Engineer: The binder covers a mostly helical surface near the N-terminus of an ankyrin repeat domain-containing protein from Vibrio campbellii.

The target is: MESLELGADPNFISNDQYTFLNLLSDINGRYYGVDVESNNALRTKLAKNLIQHGADVNLTTEGKPPLYFALGSSNTELVKLLLAHTELDLNHQDREGNTAIMKFFKYHDKNTFEEQSQLLFQRRSDINWQQKNYQGNNLHDILNQIVTKYNQEEMKIWIEESLRVNTSS

The starting 80-residue minibinder is: EEKIKIIAFDLKMIFEVAYSKFFPNSEDGKKAIKLFKKLLKIDDDDVEKALKKLIKDEKLSKNVKNYLAIELMFYQDFKS

Predicted complex (target, then binder):
Amino acid sequence: MESLELGADPNFISNDQYTFLNLLSDINGRYYGVDVESNNALRTKLAKNLIQHGADVNLTTEGKPPLYFALGSSNTELVKLLLAHTELDLNHQDREGNTAIMKFFKYHDKNTFEEQSQLLFQRRSDINWQQKNYQGNNLHDILNQIVTKYNQEEMKIWIEESLRVNTSS
Amino acid sequence: EEKIKIIAFDLKMIFEVAYSKFFPNSEDGKKAIKLFKKLLKIDDDDVEKALKKLIKDEKLSKNVKNYLAIELMFYQDFKS
């Protein structure tokens, strides 16, 4: 591959500690005048290309891996791409001890939450429900804090999984 | 063919945003903006040649050249 011979490093980290994969995961698609779906599709194709050339799916920007930026966003295809990689660490803690899943429970695009939950649920055995952020809260605590009368149906699979994990241990 | 030109335009726009995030300093940012403007004026078929030439430019920092090499990688893979 001629670009690799010319020094392309898919794991390059900028002076501000950005990786290109995290940048692709973070960019708002409406910034430059194409519709969100076309932009999301292009960014996902570029991310797939970058990973095929050796990009580390776990490399962080300010302690946040690509999944942190993608999960809960409008770009479900990027979430799907990342989750297909078994080496993806679902439990990486940022500088506050929060995981991408903790953020996903708290902050998500309502239009994509159900589908991204189903994709993440396929990897549920890899989710660490017991690790605590630096405030002392694990995923059970966070789920309990956010579940209300009005979002129980939205959170149903996670409520059931939380109960299953507690009674199986 | 027209889909390739639309995607090449969107790719250039993605790289404009990337330049601003990777090179927040005014000197690298100014170089990145100037480079982006040159790439916009080039026929999409010639963008690959321009990138190969710029990657070898000793005036550009290692960081800018590595970023250009990533951009070249995308153009090459997209054409294939």
């Amino acid at each position: 591959m001629e670009s690799l011979e010319l020094g392309a490093d898919p794991n390059f980290i900028s002076n501000d500690q950005y990786t290109f994969l995290n940048l692709l995961s973070d960019i708002n698609g409406r910034y430059y005048g194409v519709d969100v779906e076309s932009n999301n599709a292009l960014r996902t194709k570029l991310a797939k290309n970058l990973i095929q050339h050796g990009a580390d799916v776990n490399l962080t920007t300010e302690g946040k891996p690509p999944l942190y930026f993608a999960l809960g966003s409008s770009n479900t295809e990027l979430v799907k791409l990342l989750l297909a990689h078994t080496e993806l660490d679902l439990n990486h803690q940022d500088r506050e001890g929060n995981t991408a899943i903790m953020k996903f429970f708290k902050y998500h695009d309502k239009n994509t939450f159900e589908e991204q939950s189903q994709l993440l649920f396929q990897r549920r055995s890899d989710i660490n429900w017991q690790q605590k952020n630096y405030q002392g809260n694990n995923l059970h605590d966070i789920l309990n804090q956010i579940v209300t009368k009005y979002n129980q149906e939205e959170m149903k699979i996670w409520i059931e999984e939380s109960l299953r994990v507690n009674t199986s241990s | 063919e027209e889909k390739i030109k639309i995607i090449a335009f969107d790719l250039k726009m993605i790289f404009e945003v990337a330049y601003s995030k990777f090179f927040p300093n005014s000197e690298d940012g100014k170089k990145a903006i100037k480079l982006f403007k040159k790439l916009l004026k080039i026929d999409d078929d010639d963008v690959e040649k321009a990138l190969k030439k710029l990657i070898k430019d000793e005036k550009l920092s290692k960081n800018v050249k590595n970023y250009l090499a990533i951009e070249l990688m995308f153009y090459q893979d997209f054409k294939s």

Analyst: Every structure and binding verdict here is a prediction from a modelled interface, not a measurement.

Engineer: Take tryptophan, tyrosine, glutamate and serine in place of binder Met13, Phe15, Lys21 and Ile55, respectively. The first three, in helix 1, touch target Tyr32, Phe20, Tyr18 and Leu23; Ile55, in helix 3, meets target Leu6.

Analyst: The mutant ranks lower than the start, with no reliable placement on the target. No single mutation can be blamed.

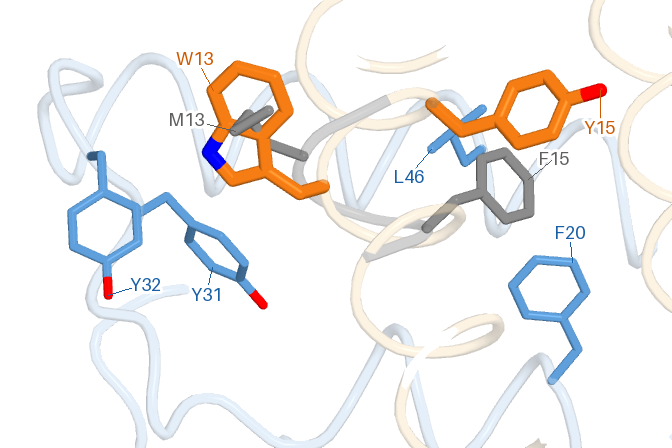
Tryptophan and tyrosine in place of Met13 and Phe15 near target Tyr32 and Phe20, with old side chains gray, new ones orange and target residues blue. Each close-up shows one of several predicted models, with close polar atoms joined by dashes; a bond that most other predictions lack is treated as absent in the text.

Engineer: What about glutamate in place of Asp77, in helix 4, which hydrogen-bonds to target Asn49 and His53?

Analyst: Predicted binding is improved, making this the running best. Glu77 keeps the Asn49 bond, loses His53, lies against target Lys45 and Leu46, and bonds to Lys45 through its own backbone. The extra methylene probably extends its reach.

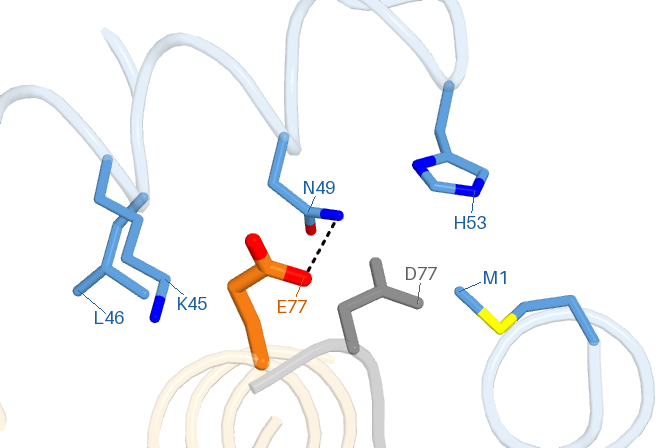
Glutamate in place of Asp77, with target Lys45, Leu46, Asn49 and His53.

Engineer: Consider isoleucine, asparagine, serine and valine in place of Phe22, Ala69, Gln76 and Glu77. Phe22, in helix 1, touches target Phe12, Ser14, Tyr18, Thr19 and Phe20. In helix 4, Ala69 meets target Gly7 and Ala8, and Gln76 grazes Glu2 and Ser3.

Analyst: Predicted affinity is lower. Ile22 retains only target Phe20, Ser76 has no steady partner, and Val77 loses its hydrogen bonds. Together these losses may outweigh Asn69's new bond to the target Leu6 backbone.

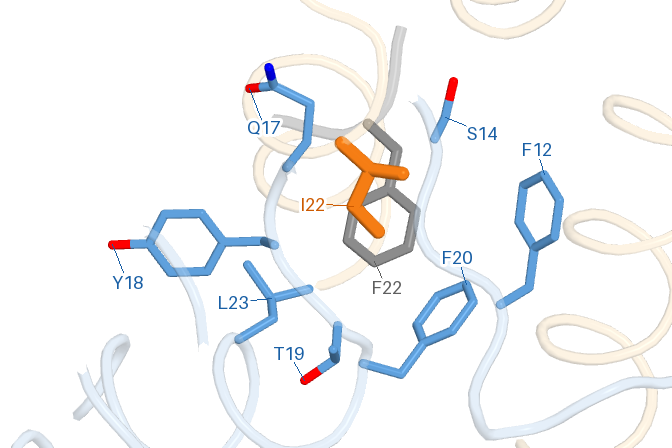
Isoleucine in place of Phe22, with target Phe12, Tyr18 and Phe20.

Engineer: And glycine, arginine, histidine and leucine in place of Phe22, Lys52, Asn66 and Phe74? Lys52, in helix 3, salt-bridges target Glu2. In helix 4, Asn66 touches target Phe12, while Phe74 meets Phe20, Leu24, Leu46 and Leu50.

Analyst: It ranks far lower, and the binding arrangement is uncertain. Removing two aromatic rings plausibly strips away much hydrophobic contact, though neither change is isolated.

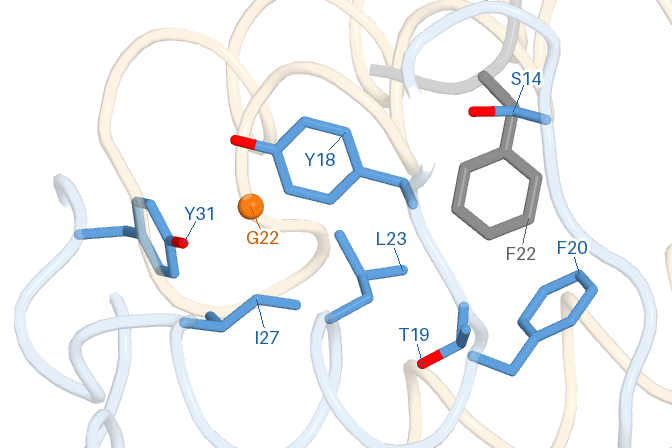
Glycine in place of Phe22, overlaid on the earlier pose near target Tyr18, Phe20 and Leu23.

Engineer: Does glutamate in place of Leu11 matter? That helix 1 leucine only brushes target Leu42 and Leu46.

Analyst: It is predicted to be harmful, leaving no dependable model of the complex. A charge beside two leucines would probably shed water without finding a partner.

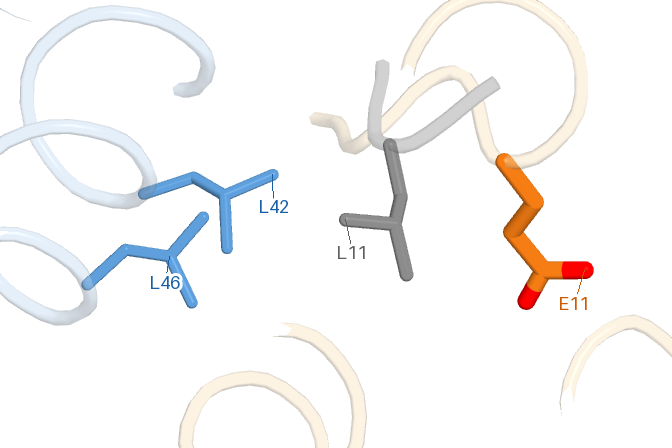
Glutamate in place of Leu11, overlaid on the earlier pose beside target Leu42 and Leu46.

Engineer: How about proline in place of Ala69, against target Gly7 and Ala8?

Analyst: Predicted binding is greatly reduced, with no trustworthy pose. Proline lacks the amide hydrogen that helical bonding needs, so it may distort helix 4.

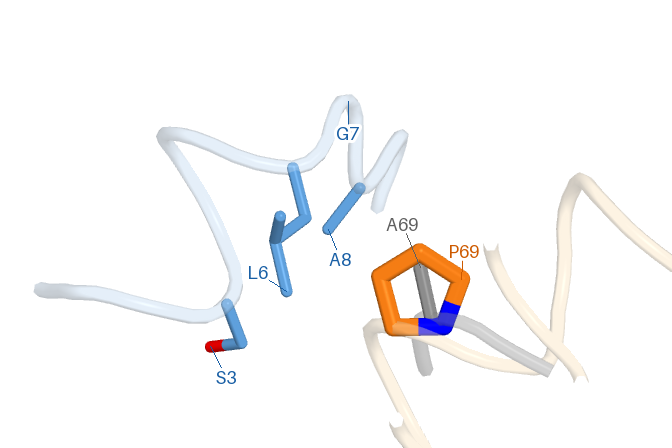
Proline in place of Ala69, with target Gly7 and Ala8.

Engineer: Suppose valine in place of Ile14 and tryptophan in place of Ile55. Ile14, in helix 1, touches target Ile27, Leu42 and Arg43; Ile55 rests on target Leu6.

Analyst: Predicted affinity is much lower, and the docking is unresolved. Valine might leave a gap, or tryptophan might crowd its neighbors.

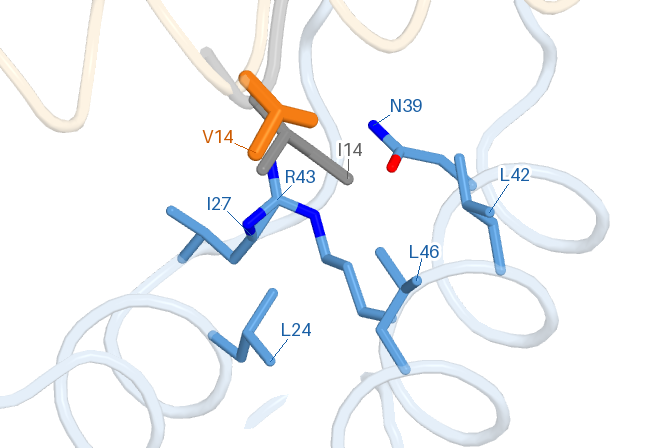
Valine in place of Ile14, with target Ile27, Leu42 and Arg43.

Engineer: In helix 1, take valine in place of Ile7, which skims target Leu42, and glutamate in place of Asp10, which bonds to target Ser38 and touches Asn39.

Analyst: Predicted binding is essentially unchanged, so neither is kept. Val7 sits against Leu42, while Glu10 keeps the Ser38 bond and adds target Val34 and a bond to the Asn39 backbone. Extra contacts evidently need not bring a gain.

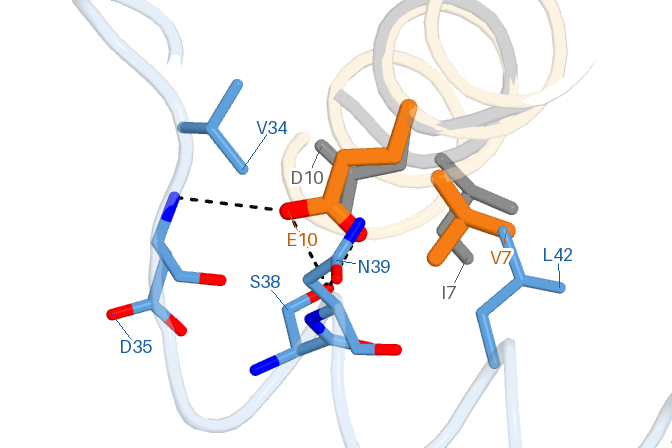
Glutamate and valine in place of Asp10 and Ile7, with target Ser38, Asn39 and Leu42.

Engineer: What of proline in place of Lys21, which touches target Tyr18, and glutamate in place of Lys52, the partner of target Glu2?

Analyst: This mutant ranks far lower and cannot be placed with confidence. Proline may disrupt helix 1, and the charge reversal may repel Glu2.

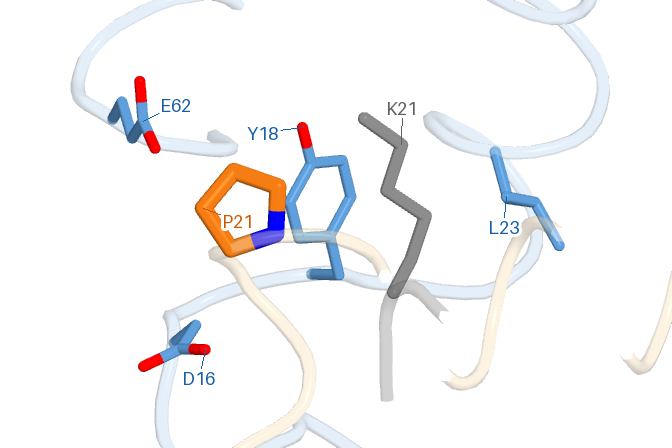
Proline in place of Lys21, overlaid on the earlier pose near target Tyr18 and Leu23.

Engineer: Take lysine in place of Ile6, in helix 1, and isoleucine in place of Phe78, in helix 4. They graze target Ser38 and Lys45, respectively.

Analyst: The pair is predicted to be helpful and joins the running best. Lys6 brushes target Asp35 and Ser38, and Ile78 skims target Leu42, Lys45 and Leu46. Such faint contacts do not explain the gain.

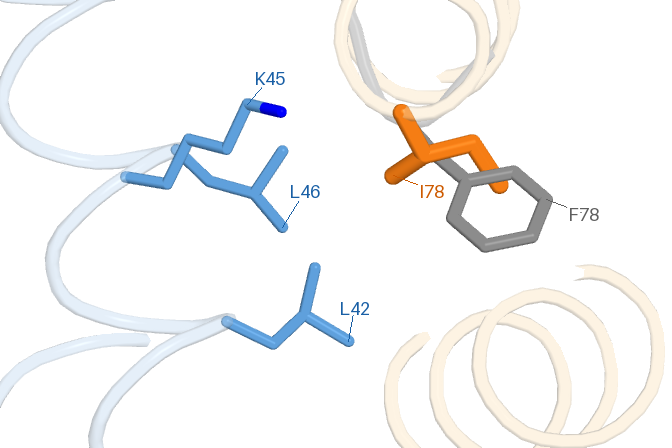
Isoleucine in place of Phe78, with target Leu42, Lys45 and Leu46.

Engineer: And arginine in place of that Lys6, with lysine in place of Glu77, which bonds to target Lys45 and Asn49?

Analyst: Predicted binding is reduced. Arg6 stays peripheral, while Lys77 loses both hydrogen bonds and puts positive charge beside target Lys45, the likelier cause.

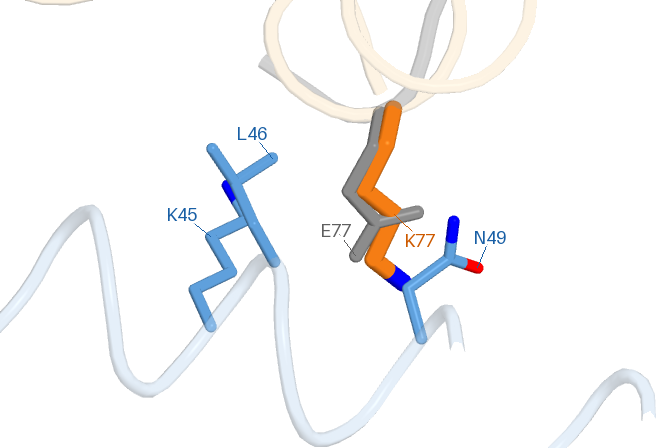
Lysine in place of Glu77, with target Lys45, Leu46 and Asn49.

Engineer: Consider alanine in place of Pro24, a loop residue grazing target Asp16, and glutamate in place of Gln76, which skims target Glu2 and Ser3.

Analyst: This ranks higher and becomes the running best. Ala24 remains marginal, but Glu76 touches target Met1 and hydrogen-bonds to Ser3 and the backbones of Glu2 and Ser3. It may cap that helix's start, offsetting repulsion from Glu2, although Ala24 could contribute too.

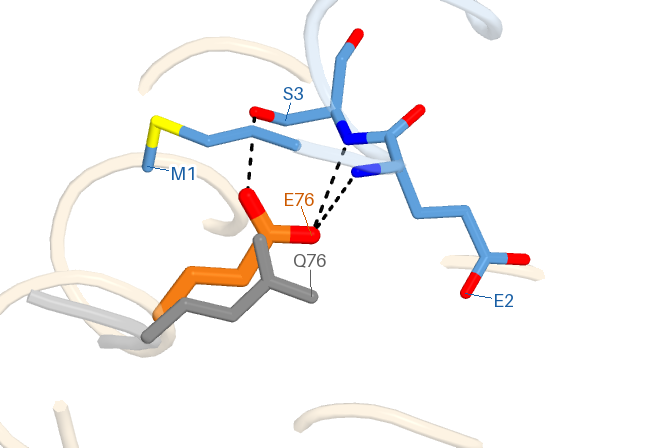
Glutamate in place of Gln76, with target Met1, Glu2 and Ser3.

Engineer: What about phenylalanine in place of Tyr67, in helix 4 against target Phe20?

Analyst: Predicted affinity is higher, so it is carried forward. Phe67 touches both target Phe12 and Phe20, and binder Phe15 also meets Phe20. Dropping the hydroxyl probably suits this nonpolar cluster.

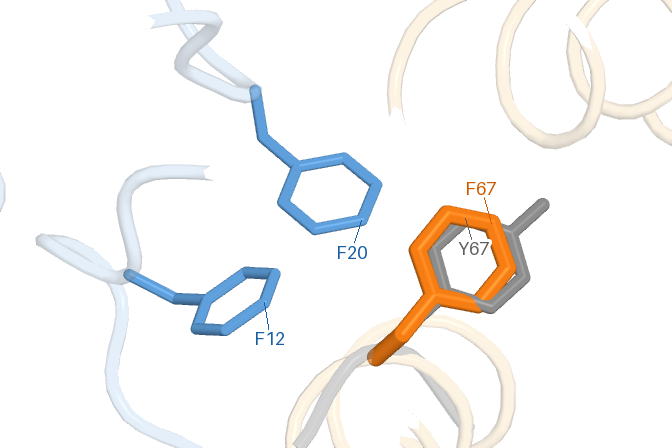
Phenylalanine in place of Tyr67, with target Phe12 and Phe20.

Engineer: Take methionine in place of Phe22, whose contacts now include target Leu23, and leucine in place of Met73, in helix 4 against target Ser3, Asn49, Leu50 and His53.

Analyst: The combination is predicted to be harmful. Met22 keeps most partners and gains a backbone bond to target Ser14 but loses Leu23; Leu73 retains only Ser3. A flexible chain may fill the site less well than a ring.

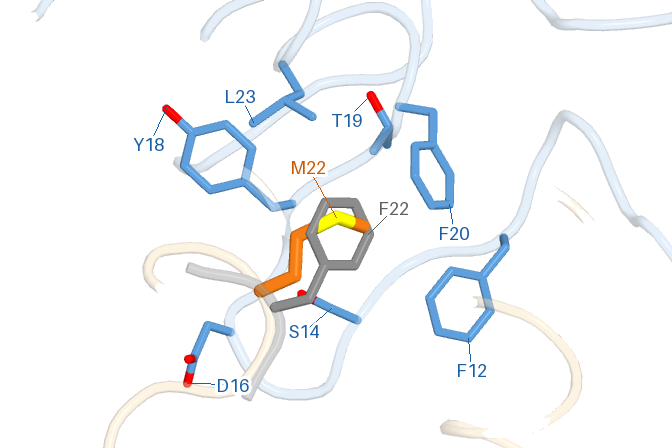
Methionine in place of Phe22, with target Phe12, Ser14, Phe20 and Leu23.

Engineer: And glutamate, leucine, histidine and leucine in place of Ile7, Asp10, Asn25 and Met73? Ile7 now touches target Leu42, Asp10 meets target Val34, and Asn25, in a loop, bonds to target Asp16.

Analyst: Predicted binding is improved, and all four stay. Glu7 salt-bridges target Lys45, Leu10 covers target Val34, Ser38, Asn39 and Leu42, His25 keeps the Asp16 bond, and Leu73 touches target Met1 and Ser3. Binder Lys6 also pairs with target Asp35. Better charge pairing and burial probably share the credit. Leu73's presence here suggests that Met22 caused the previous drop.

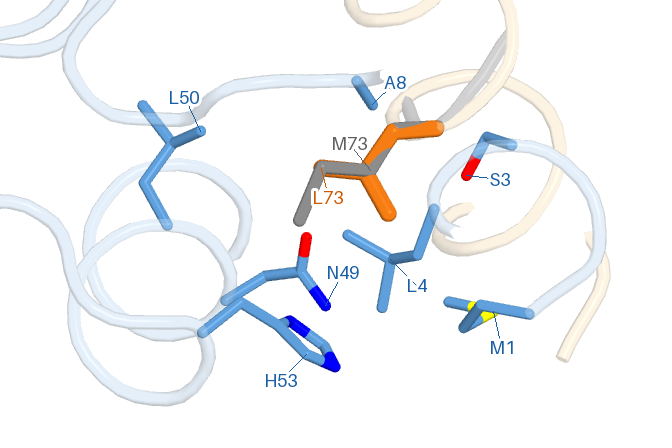
Leucine in place of Met73, with target Met1, Ser3 and Leu50.

Engineer: Which design ranks highest overall?

Analyst: That last mutant, far above the start, with a confidently predicted interface: EEKIKKEAFLLKMIFEVAYSKFFAHSEDGKKAIKLFKKLLKIDDDDVEKALKKLIKDEKLSKNVKNFLAIELLFYEEIKS

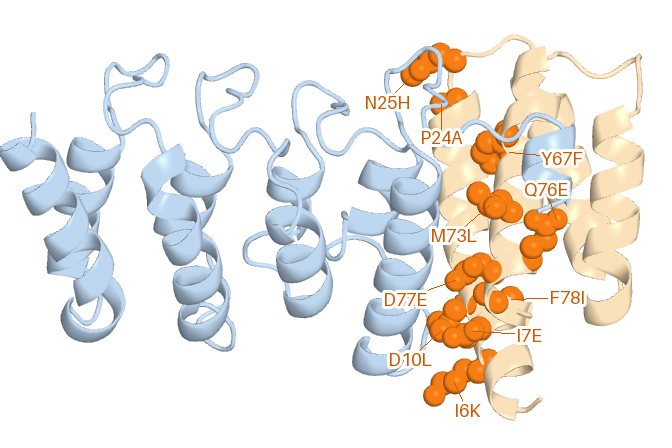
The final complex, with target pale blue, binder pale orange and side chains differing from the start as orange spheres.

Engineer: What does this target want from a binder?

Analyst: The predictions favor a hydrophobic center, with binder Phe22, Phe67 and Phe74 around target Phe20, flanked by nonpolar residues at 10, 11, 14 and 55. At the edges, they favor Glu77 by target Asn49, Glu76 at the target's N-terminus, and binder Lys6, Glu7 and Lys52 opposite target Asp35, Lys45 and Glu2. Only Glu77 and Phe67 show gains in isolation. The predictions disfavor glutamate at 11 and proline at 69 and, less certainly, proline at 21, replacing Phe22 or Phe74, and reversing the charge at 52 or 77.